The target is a DUF1643 domain-containing protein from Actinomycetes.

Target sequence: MARDAVLSPDGVYRYSLHREWCTGFFRPRWVTFVMLNPSTADAVHDDPTIRRCVAFAKALGGTGLAVVNLYAIRATPPAEAMAATDPVGPRNDHYLAMFLDMAARYDFPIIAAWGAHAQPDRVAQVLAMPGADRFTALGLTKSGAPRHPLYLPGGARPSPWPAAVGERR

Starting nanobody, numbered sequentially along its chain: EVQLVESGGGLVQAGGSLRLFCAASGFTLSDYDTAWLRQAPGKRREWVALIISRGFILYADSVKDRFTISRDNAKNTVSLQMNSLKPEDTAIYFCARDVFAPDALWGQGTQVTVSS

Predicted starting complex, target first:
């Protein structure tokens, strides 16, 4: 069992959140979720979003999960998050790159789940990172954005997202 | 030859401290993910601390705030500082490379015994 979160020293940013639920020796298999920005969950406390992510990760055969975000700022409304001076955070791309790279090395699932409020330029930056060609989504919004875990049926299955260039053209 | 060798185990009183070392040869430790695991008598082996090649660290809840994993790139070693030891920490401790892979490389293990 392991529970952790990486916060900036001033608590303004949460760069990652981690849960591991295997108690015996099992080869670790982490499911990485990339969401919009941090919820209220921290190192010890889950919220409805994290509980939902745990359920999906278990259904995918995961022994744990990592949560990283397009924006590391801990702000409640998306509009307030986007109005901050630096909503991404100075270390956020380091953590994103780390978990995308790890997932690519070990063939771990990577799930996009940031909803319809992400800025297109930020999405493009993250999709340009090494390992981002392995993104999947459990479902899509009406606008085609990868849907937040709270709005998905329990049986949702991951599929490639966005479609690879060779798959579309 | 590629190998991992653990050292620093021994007998210690409850509440005491011990430092384990894992020395790597034949490869550069900082290029890989490294873990400490332990196996108590009659129990399954369990991981206790992870350090990812890029420096991310994760602890099992049972050892969090008592154990500290660190890596010394100049000496090509990973260490585990164990403080506030309890009898339930009694186990053989193993160092492993690529713990996420099916062909993870293991050391031989070092015994830690915590007396009450």
């Amino acid at each position: 069992m392991a529970r952790d979160a990486v916060l900036s020293p001033d608590g303004v940013y949460r760069y990652s959140l981690h849960r591991e639920w295997c108690t015996g020796f099992f080869r670790p298999r982490w499911v990485t979720f990339v969401m919009l920005n941090p919820s209220t969950a921290d190192a010890v406390h889950d919220d409805p979003t994290i509980r939902r992510c745990v359920a999906f990760a278990k259904a995918l055969g995961g022994t744990g999960l990592a949560v990283v975000n397009l924006y590391a700022i801990r702000a409640t409304p998306p509009a307030e998050a986007m109005a901050a001076t630096d909503p991404v955070g100075p270390r956020n791309d380091h953590y994103l790159a780390m978990f995308l790279d790890m997932a690519a090395r070990y063939d771990f699932p990577i799930i996009a789940a940031w909803g319809a409020h992400a800025q297109p330029d930020r999405v493009a930056q993250v999709l340009a990172m090494p390992g981002a060609d392995r993104f999947t989504a459990l479902g899509l919004t009406k606008s085609g954005a990868p849907r937040h875990p709270l709005y998905l049926p329990g049986g949702a299955r991951p599929s490639p997202w966005p479609a690879a260039v060779g798959e579309r053209r | 030859e590629v190998q991992l060798v653990e050292s620093g185990g021994g007998l210690v009183q409850a509440g005491g401290s011990l430092r384990l070392f894992c020395a790597a040869s034949g490869f550069t430790l900082s290029d890989y993910d490294t873990a400490w695991l332990r196996q108590a008598p009659g129990k399954r082996r369990e991981w206790v601390a992870l350090i990812i090649s890029r420096g991310f660290i994760l602890y099992a809840d049972s050892v969090k705030d008592r154990f500290t994993i660190s890596r010394d790139n100049a000496k090509n070693t990973v260490s585990l500082q164990m403080n506030s030891l309890k009898p339930e920490d009694t186990a053989i401790y193993f160092c492993a490379r690529d713990v996420f892979a099916p062909d993870a490389l293991w050391g031989q293990g070092t015994q830690v015994t915590v007396s009450s």

All structures and outcomes here come from computation, not experiment.

## Variant 1: F56Q

The binder's Phe56, in CDR2, rests against the target's Val6, His18, Trp30, Met98 and Phe99. Is F56Q predicted to be favourable or unfavourable for binding?

Result: Strongly unfavourable. No reliable binding position emerges. A polar amide is probably a poor substitute for a ring in this largely hydrophobic patch.

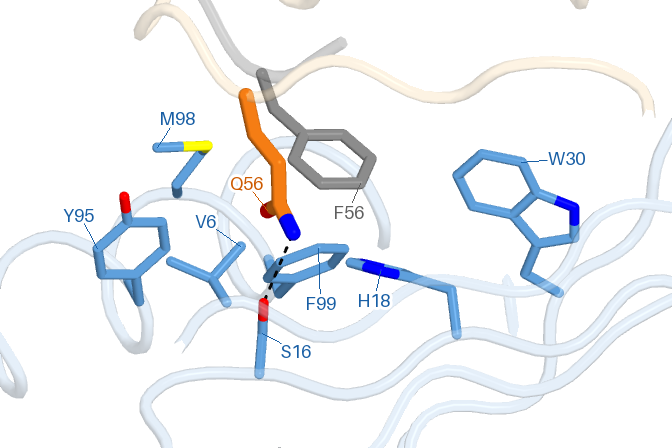
F56Q near the target's Trp30, Met98 and Phe99, with the old side chain gray, the new one orange and target residues blue. The close-ups each come from a single predicted structure, whose polar contacts are dashed; the text goes by what most predictions agree on, which may be fewer bonds.

## Variant 2: F56L

The same Phe56 bridges the target's strands and helix. What does F56L do to predicted affinity?

Result: It lowers it. Leu56 keeps the target's helical Met98 and Phe99 but loses Val6, His18 and Trp30 on the strands. Leucine has suitable chemistry but seems too small to span the patch.

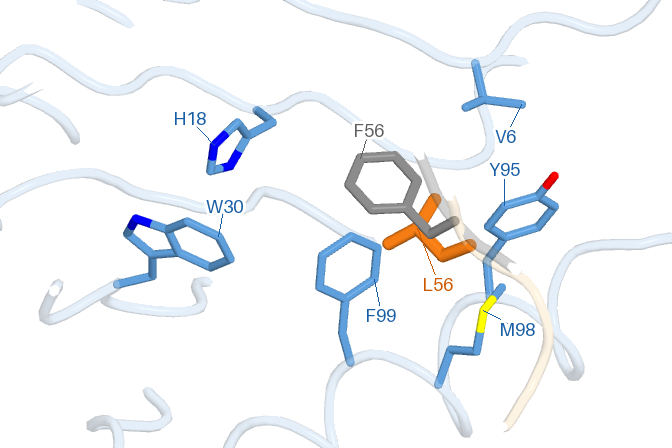
F56L beside the target's Val6, His18, Trp30, Met98 and Phe99.

## Variant 3: L50E

The binder's Leu50, in CDR2, lies against the target's Trp30. How is L50E expected to compare with the best design so far?

Result: It probably underperforms by a wide margin, and the complex cannot be modelled with confidence. Burying a carboxylate against tryptophan would likely cost hydration with no opposite charge to compensate.

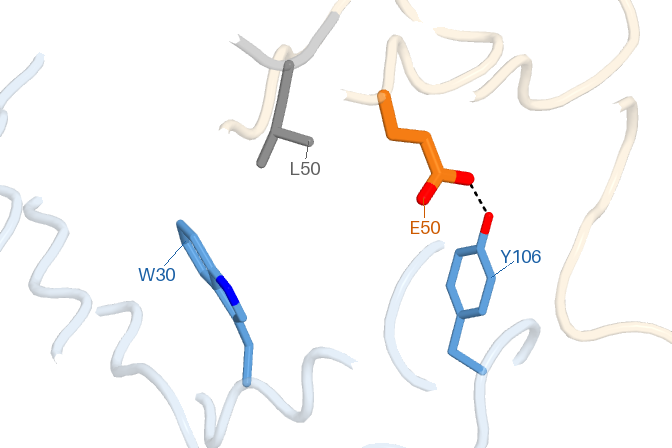
L50E with the target's Trp30 and Tyr106.

## Variant 4: D33N+R54Y+F56M+D98E

The binder's Asp33 (CDR1) forms a salt bridge with the target's Arg105 and both touches and hydrogen-bonds to Tyr106. Its Arg54 (CDR2) meets the target's Met98 and pairs with Asp101, Phe56 fills its hydrophobic patch, and Asp98 (CDR3) grazes the target's Tyr106. Is predicted binding preserved, improved or reduced following D33N+R54Y+F56M+D98E?

Result: Reduced. Asn33 and Tyr54 hydrogen-bond to the target's Tyr106 and Asp101 respectively, but the salt bridges vanish. Met56 misses the target's Val6 and His18, and Glu98 makes no lasting contact. Lost charge pairing and thinner packing could both contribute.

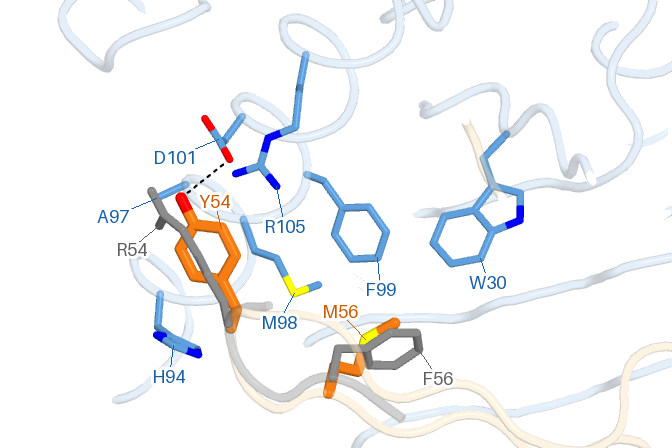
F56M and R54Y near the target's Trp30, His94, Met98, Phe99 and Asp101.

## Variant 5: V99A

The binder's Val99, in CDR3, only brushes the target's Arg27 and Pro28. Would V99A be worth keeping for predicted binding?

Result: Not especially; it barely changes, and the starting design stays. Ala99 skims the target's Tyr106, while contacts elsewhere are both gained and lost. This peripheral side chain seems to contribute little.

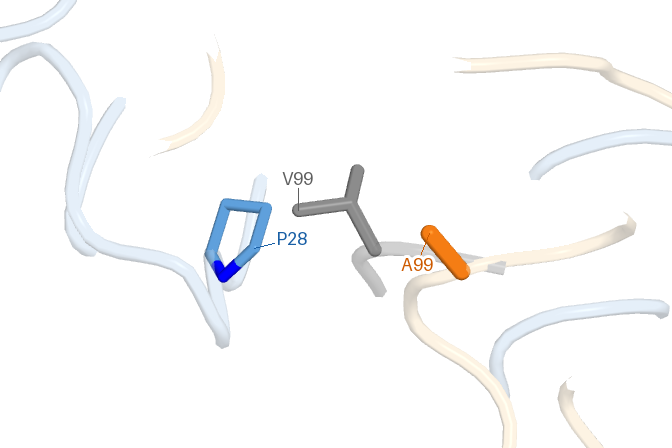
V99A beside the target's Pro28.

## Variant 6: I52L+R54F+D98E+V99A

The binder's Ile52 (CDR2) lightly touches the target's Met102, and Arg54 pairs with the target's Asp101. Binder residues Asp98 and Val99 sit at the interface's fringe. Is predicted binding preserved in the I52L+R54F+D98E+V99A variant?

Result: No, it is greatly reduced. Leu52 settles against the target's Met102, but Phe54 keeps only Met98, while Glu98 and Ala99 offer little. The binder shifts and loses contacts with the target's N-terminus. The missing salt bridge may matter, though no edit can be singled out.

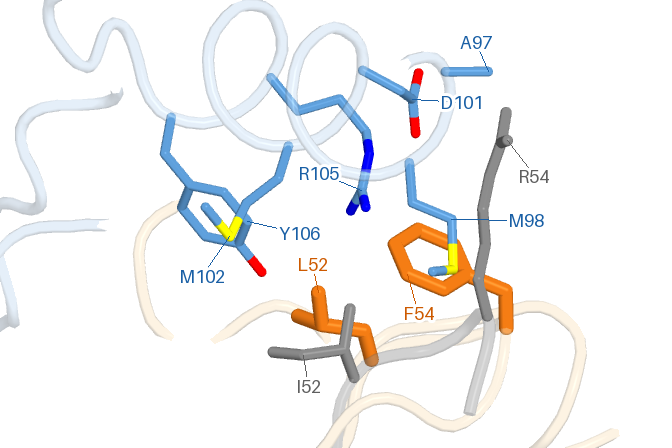
R54F and I52L near the target's Met98, Asp101 and Met102.

## Variant 7: F100Y

The binder's Phe100, in CDR3, nestles among the target's Pro28, Trp30, Met102, Tyr106 and Phe108. Is F100Y predicted to help or harm binding?

Result: It harms it greatly. Tyr100 retains these neighbours except Trp30. That modest change hardly explains the drop, but the added hydroxyl may be unwelcome in nonpolar surroundings.

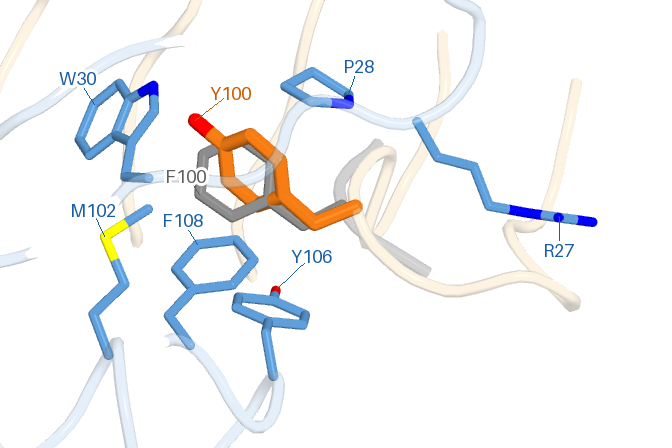
F100Y among the target's Pro28, Trp30, Met102, Tyr106 and Phe108.

## Variant 8: T34M+I52L+L58F+V99A

The binder's Thr34 (CDR1) has no stable target contact, and Ile52 and Val99 make only glancing ones. Its Leu58 (CDR2) touches the target's Ala2, Asp4 and Trp30. What does T34M+I52L+L58F+V99A do to predicted affinity?

Result: It raises it, making this the best design so far, with all four edits carried forward. Phe58 reaches the target's His18, Trp30, Phe99 and Met102, and Leu52 meets Met98 and Met102. Met34 and Ala99 add little directly. The binder's framework also gains hydrogen bonds to the backbone of the target's Gly24 and Phe26. Fuller hydrophobic packing is a plausible cause, although the edits share the credit.

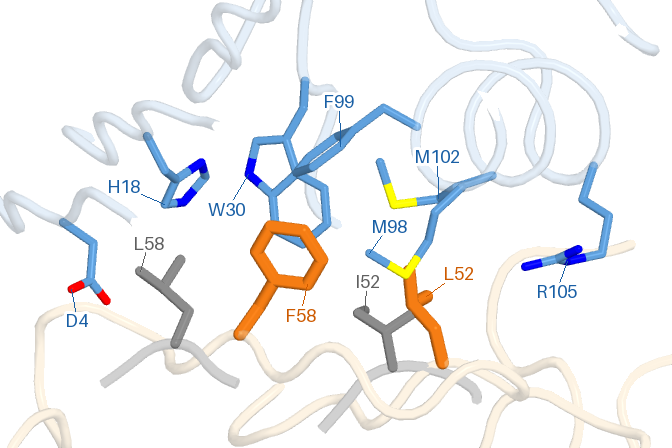
L58F and I52L near the target's His18, Trp30, Met98, Phe99 and Met102.

## Variant 9: D33K+F56N+F100D+A101V

The binder's Asp33 still pairs with the target's Arg105, and Phe56 now contacts Val6, Tyr95, Met98 and Phe99. In CDR3, Phe100 lies against the target's Arg27, Pro28 and Tyr106, and Ala101 touches that same tyrosine. How is D33K+F56N+F100D+A101V expected to compare with the best design so far?

Result: It probably falls far short, with no dependable docking arrangement. Lys33 would face a like charge, and polar groups replace both rings, so several causes are plausible.

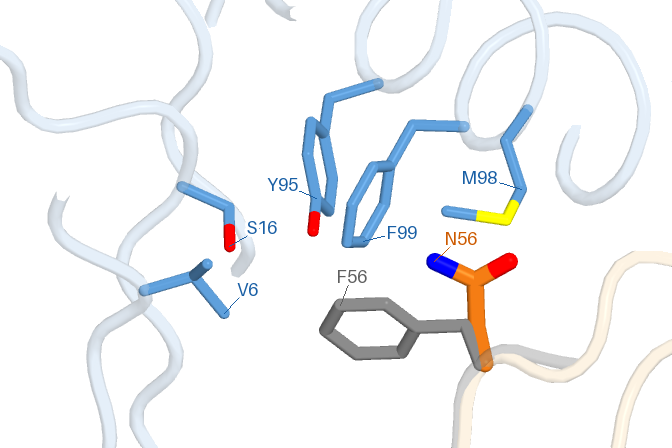
F56N, laid onto the earlier design's pose, near the target's Val6, Tyr95, Met98 and Phe99.

## Variant 10: L29F+L52F+I57T+F58L

The binder's Leu29 (CDR1) and Ile57 (CDR2) make no persistent target contact. Its Leu52 touches the target's Met98 and Met102, while Phe58 spans His18, Trp30, Phe99 and Met102. Does L29F+L52F+I57T+F58L preserve, improve or reduce predicted binding?

Result: It reduces it sharply. Leu58 loses the target's Phe99 and Met102, Phe52 finds no new partners, and Phe29 and Thr57 remain unengaged. Framework hydrogen bonds to the target's Gly24 and Phe26 disappear, though polar contacts form elsewhere. Losing the ring at 58 may be part of the cost.

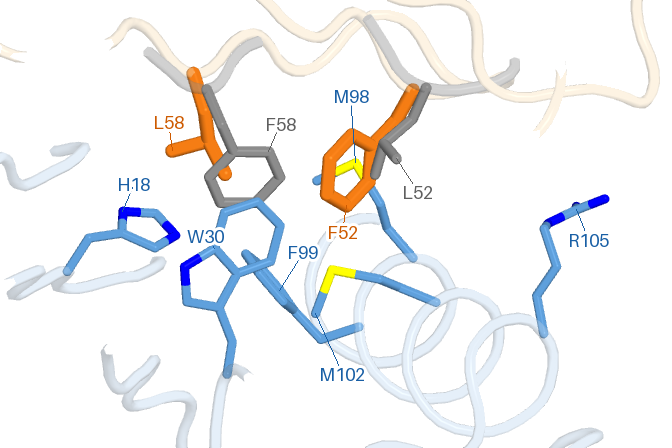
F58L and L52F near the target's His18, Trp30, Met98, Phe99 and Met102.

## Variant 11: F100L

Besides its ring contacts, the binder's Phe100 hydrogen-bonds through its backbone to the target's Arg27. Would F100L be worth adopting for predicted binding?

Result: No, it declines steeply. Leu100 touches the target's Pro28, Tyr106 and Phe108 but releases Arg27, and framework hydrogen bonds to the target's Gly24–Phe26 stretch are lost. Hydrophobicity alone seems insufficient without the flat ring.

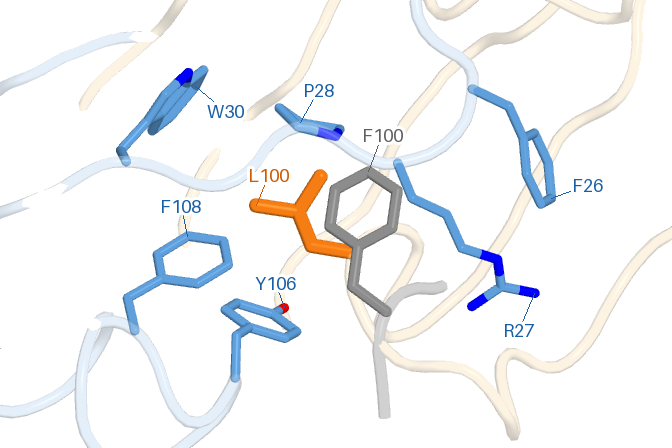
F100L beside the target's Arg27, Pro28, Tyr106 and Phe108.

## Variant 12: F100P

The binder's Phe100 engages the target's Arg27 through both ring and backbone. Is predicted binding preserved with F100P?

Result: No, it is greatly reduced, and the binder's placement becomes uncertain. Proline removes the aromatic surface and the backbone NH, and may distort CDR3.

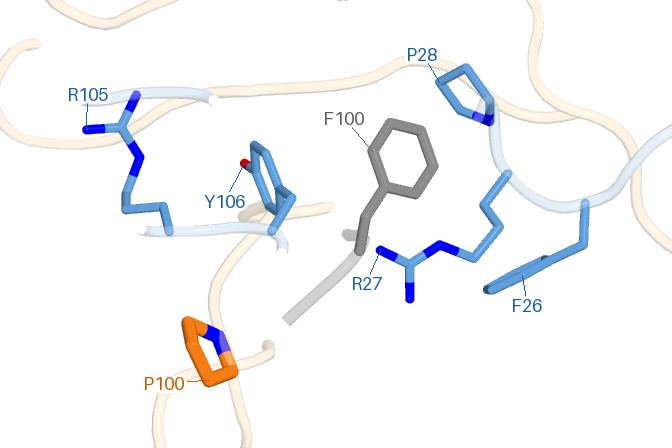
F100P, laid onto the earlier design's pose, near the target's Arg27, Pro28 and Tyr106.

## Variant 13: F100K

The ring of the binder's Phe100 sits among the target's Arg27, Pro28 and Tyr106. Is F100K predicted to be favourable or unfavourable?

Result: Strongly unfavourable, with no convincing bound arrangement. Flexible lysine probably cannot reproduce the ring's packing, and it would bring positive charge near the target's Arg27.

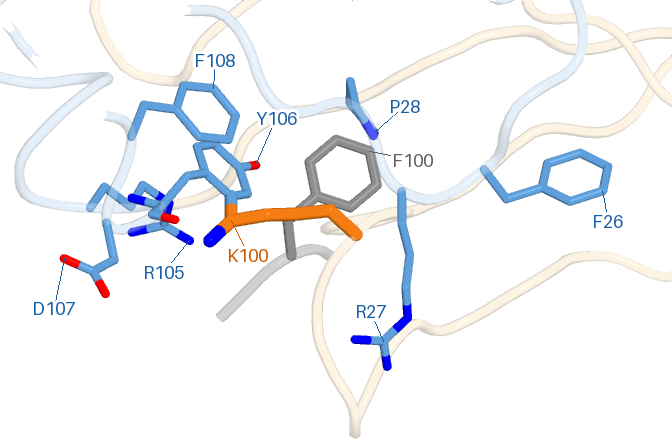
F100K near the target's Arg27, Pro28, Tyr106 and Asp107.

## Variant 14: A101L

The binder's Ala101 presents a methyl group to the target's Tyr106. What does A101L do to predicted affinity?

Result: It raises it, and A101L joins the best design so far. Leu101 has the same partner, and framework contacts with the target's Glu20 and Phe26 are lost, so the contacts alone do not explain the gain. Leucine may simply cover more of the tyrosine ring.

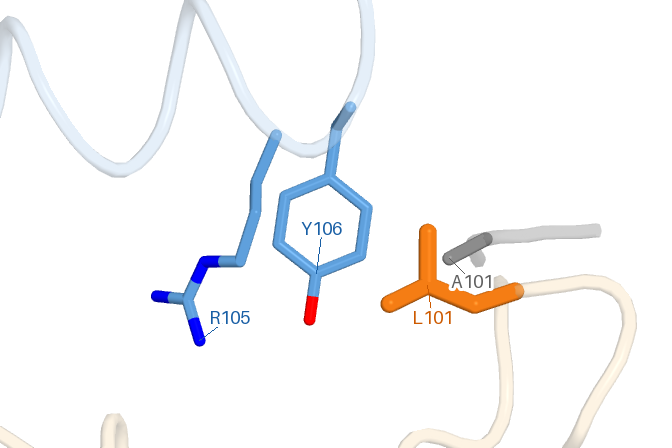
A101L beside the target's Arg105 and Tyr106.

## Variant 15: R54L+F56L+F58L+L101A

The binder's Arg54 now touches only the target's Met98, Phe56 and Phe58 cover the hydrophobic patch around the target's Phe99, and Leu101 meets the target's Tyr106. How is R54L+F56L+F58L+L101A expected to compare with the best design so far?

Result: It probably underperforms. Leu54 adds contact with the target's Asp101, but Leu56 keeps only Met98 and Phe99, and Leu58 only Trp30. Ala101 still touches the target's Tyr106. The smaller side chains likely underfill the surface, consistent with the separate tests at binder positions 56 and 101.

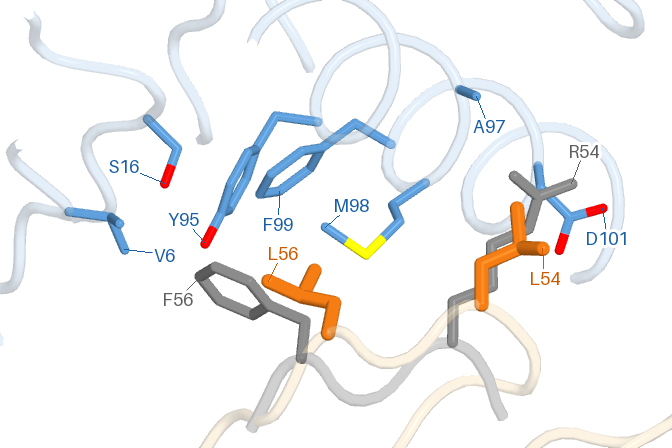
F56L and R54L near the target's Val6, Tyr95, Met98, Phe99 and Asp101.

## What this target wants

The best design overall is variant 14, which carries T34M+I52L+L58F+V99A+A101L: EVQLVESGGGLVQAGGSLRLFCAASGFTLSDYDMAWLRQAPGKRREWVALILSRGFIFYADSVKDRFTISRDNAKNTVSLQMNSLKPEDTAIYFCARDAFLPDALWGQGTQVTVSS

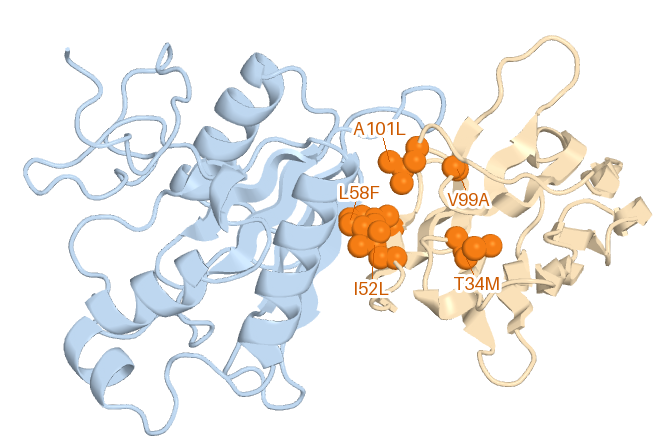
The final complex, with the target pale blue, the binder pale orange and side chains that differ from the start as orange spheres.

The predictions favour a binder that covers the target's hydrophobic surface with well-fitting nonpolar side chains. Single edits support the binder's Phe56 against the target's Met98 and Phe99, Leu50 against Trp30, Phe100 beside Pro28 and Tyr106, and Leu101 against Tyr106. Position 100 looks especially strict, rejecting even tyrosine.

Evidence from combined edits is less direct, but favours Phe58 across the target's Trp30, Phe99 and Met102, Leu52 beside Met102, and an acidic residue at 33 facing the target's Arg105. Arg54 is retained, although its salt bridge is absent from the final model. Binder position 99 accepts valine or alanine, and Met34 has no demonstrated role.

The predictions argue against putting polar or charged side chains at binder positions 50, 56 and 100, and against shrinking the rings at 56, 100 and probably 58 to leucine.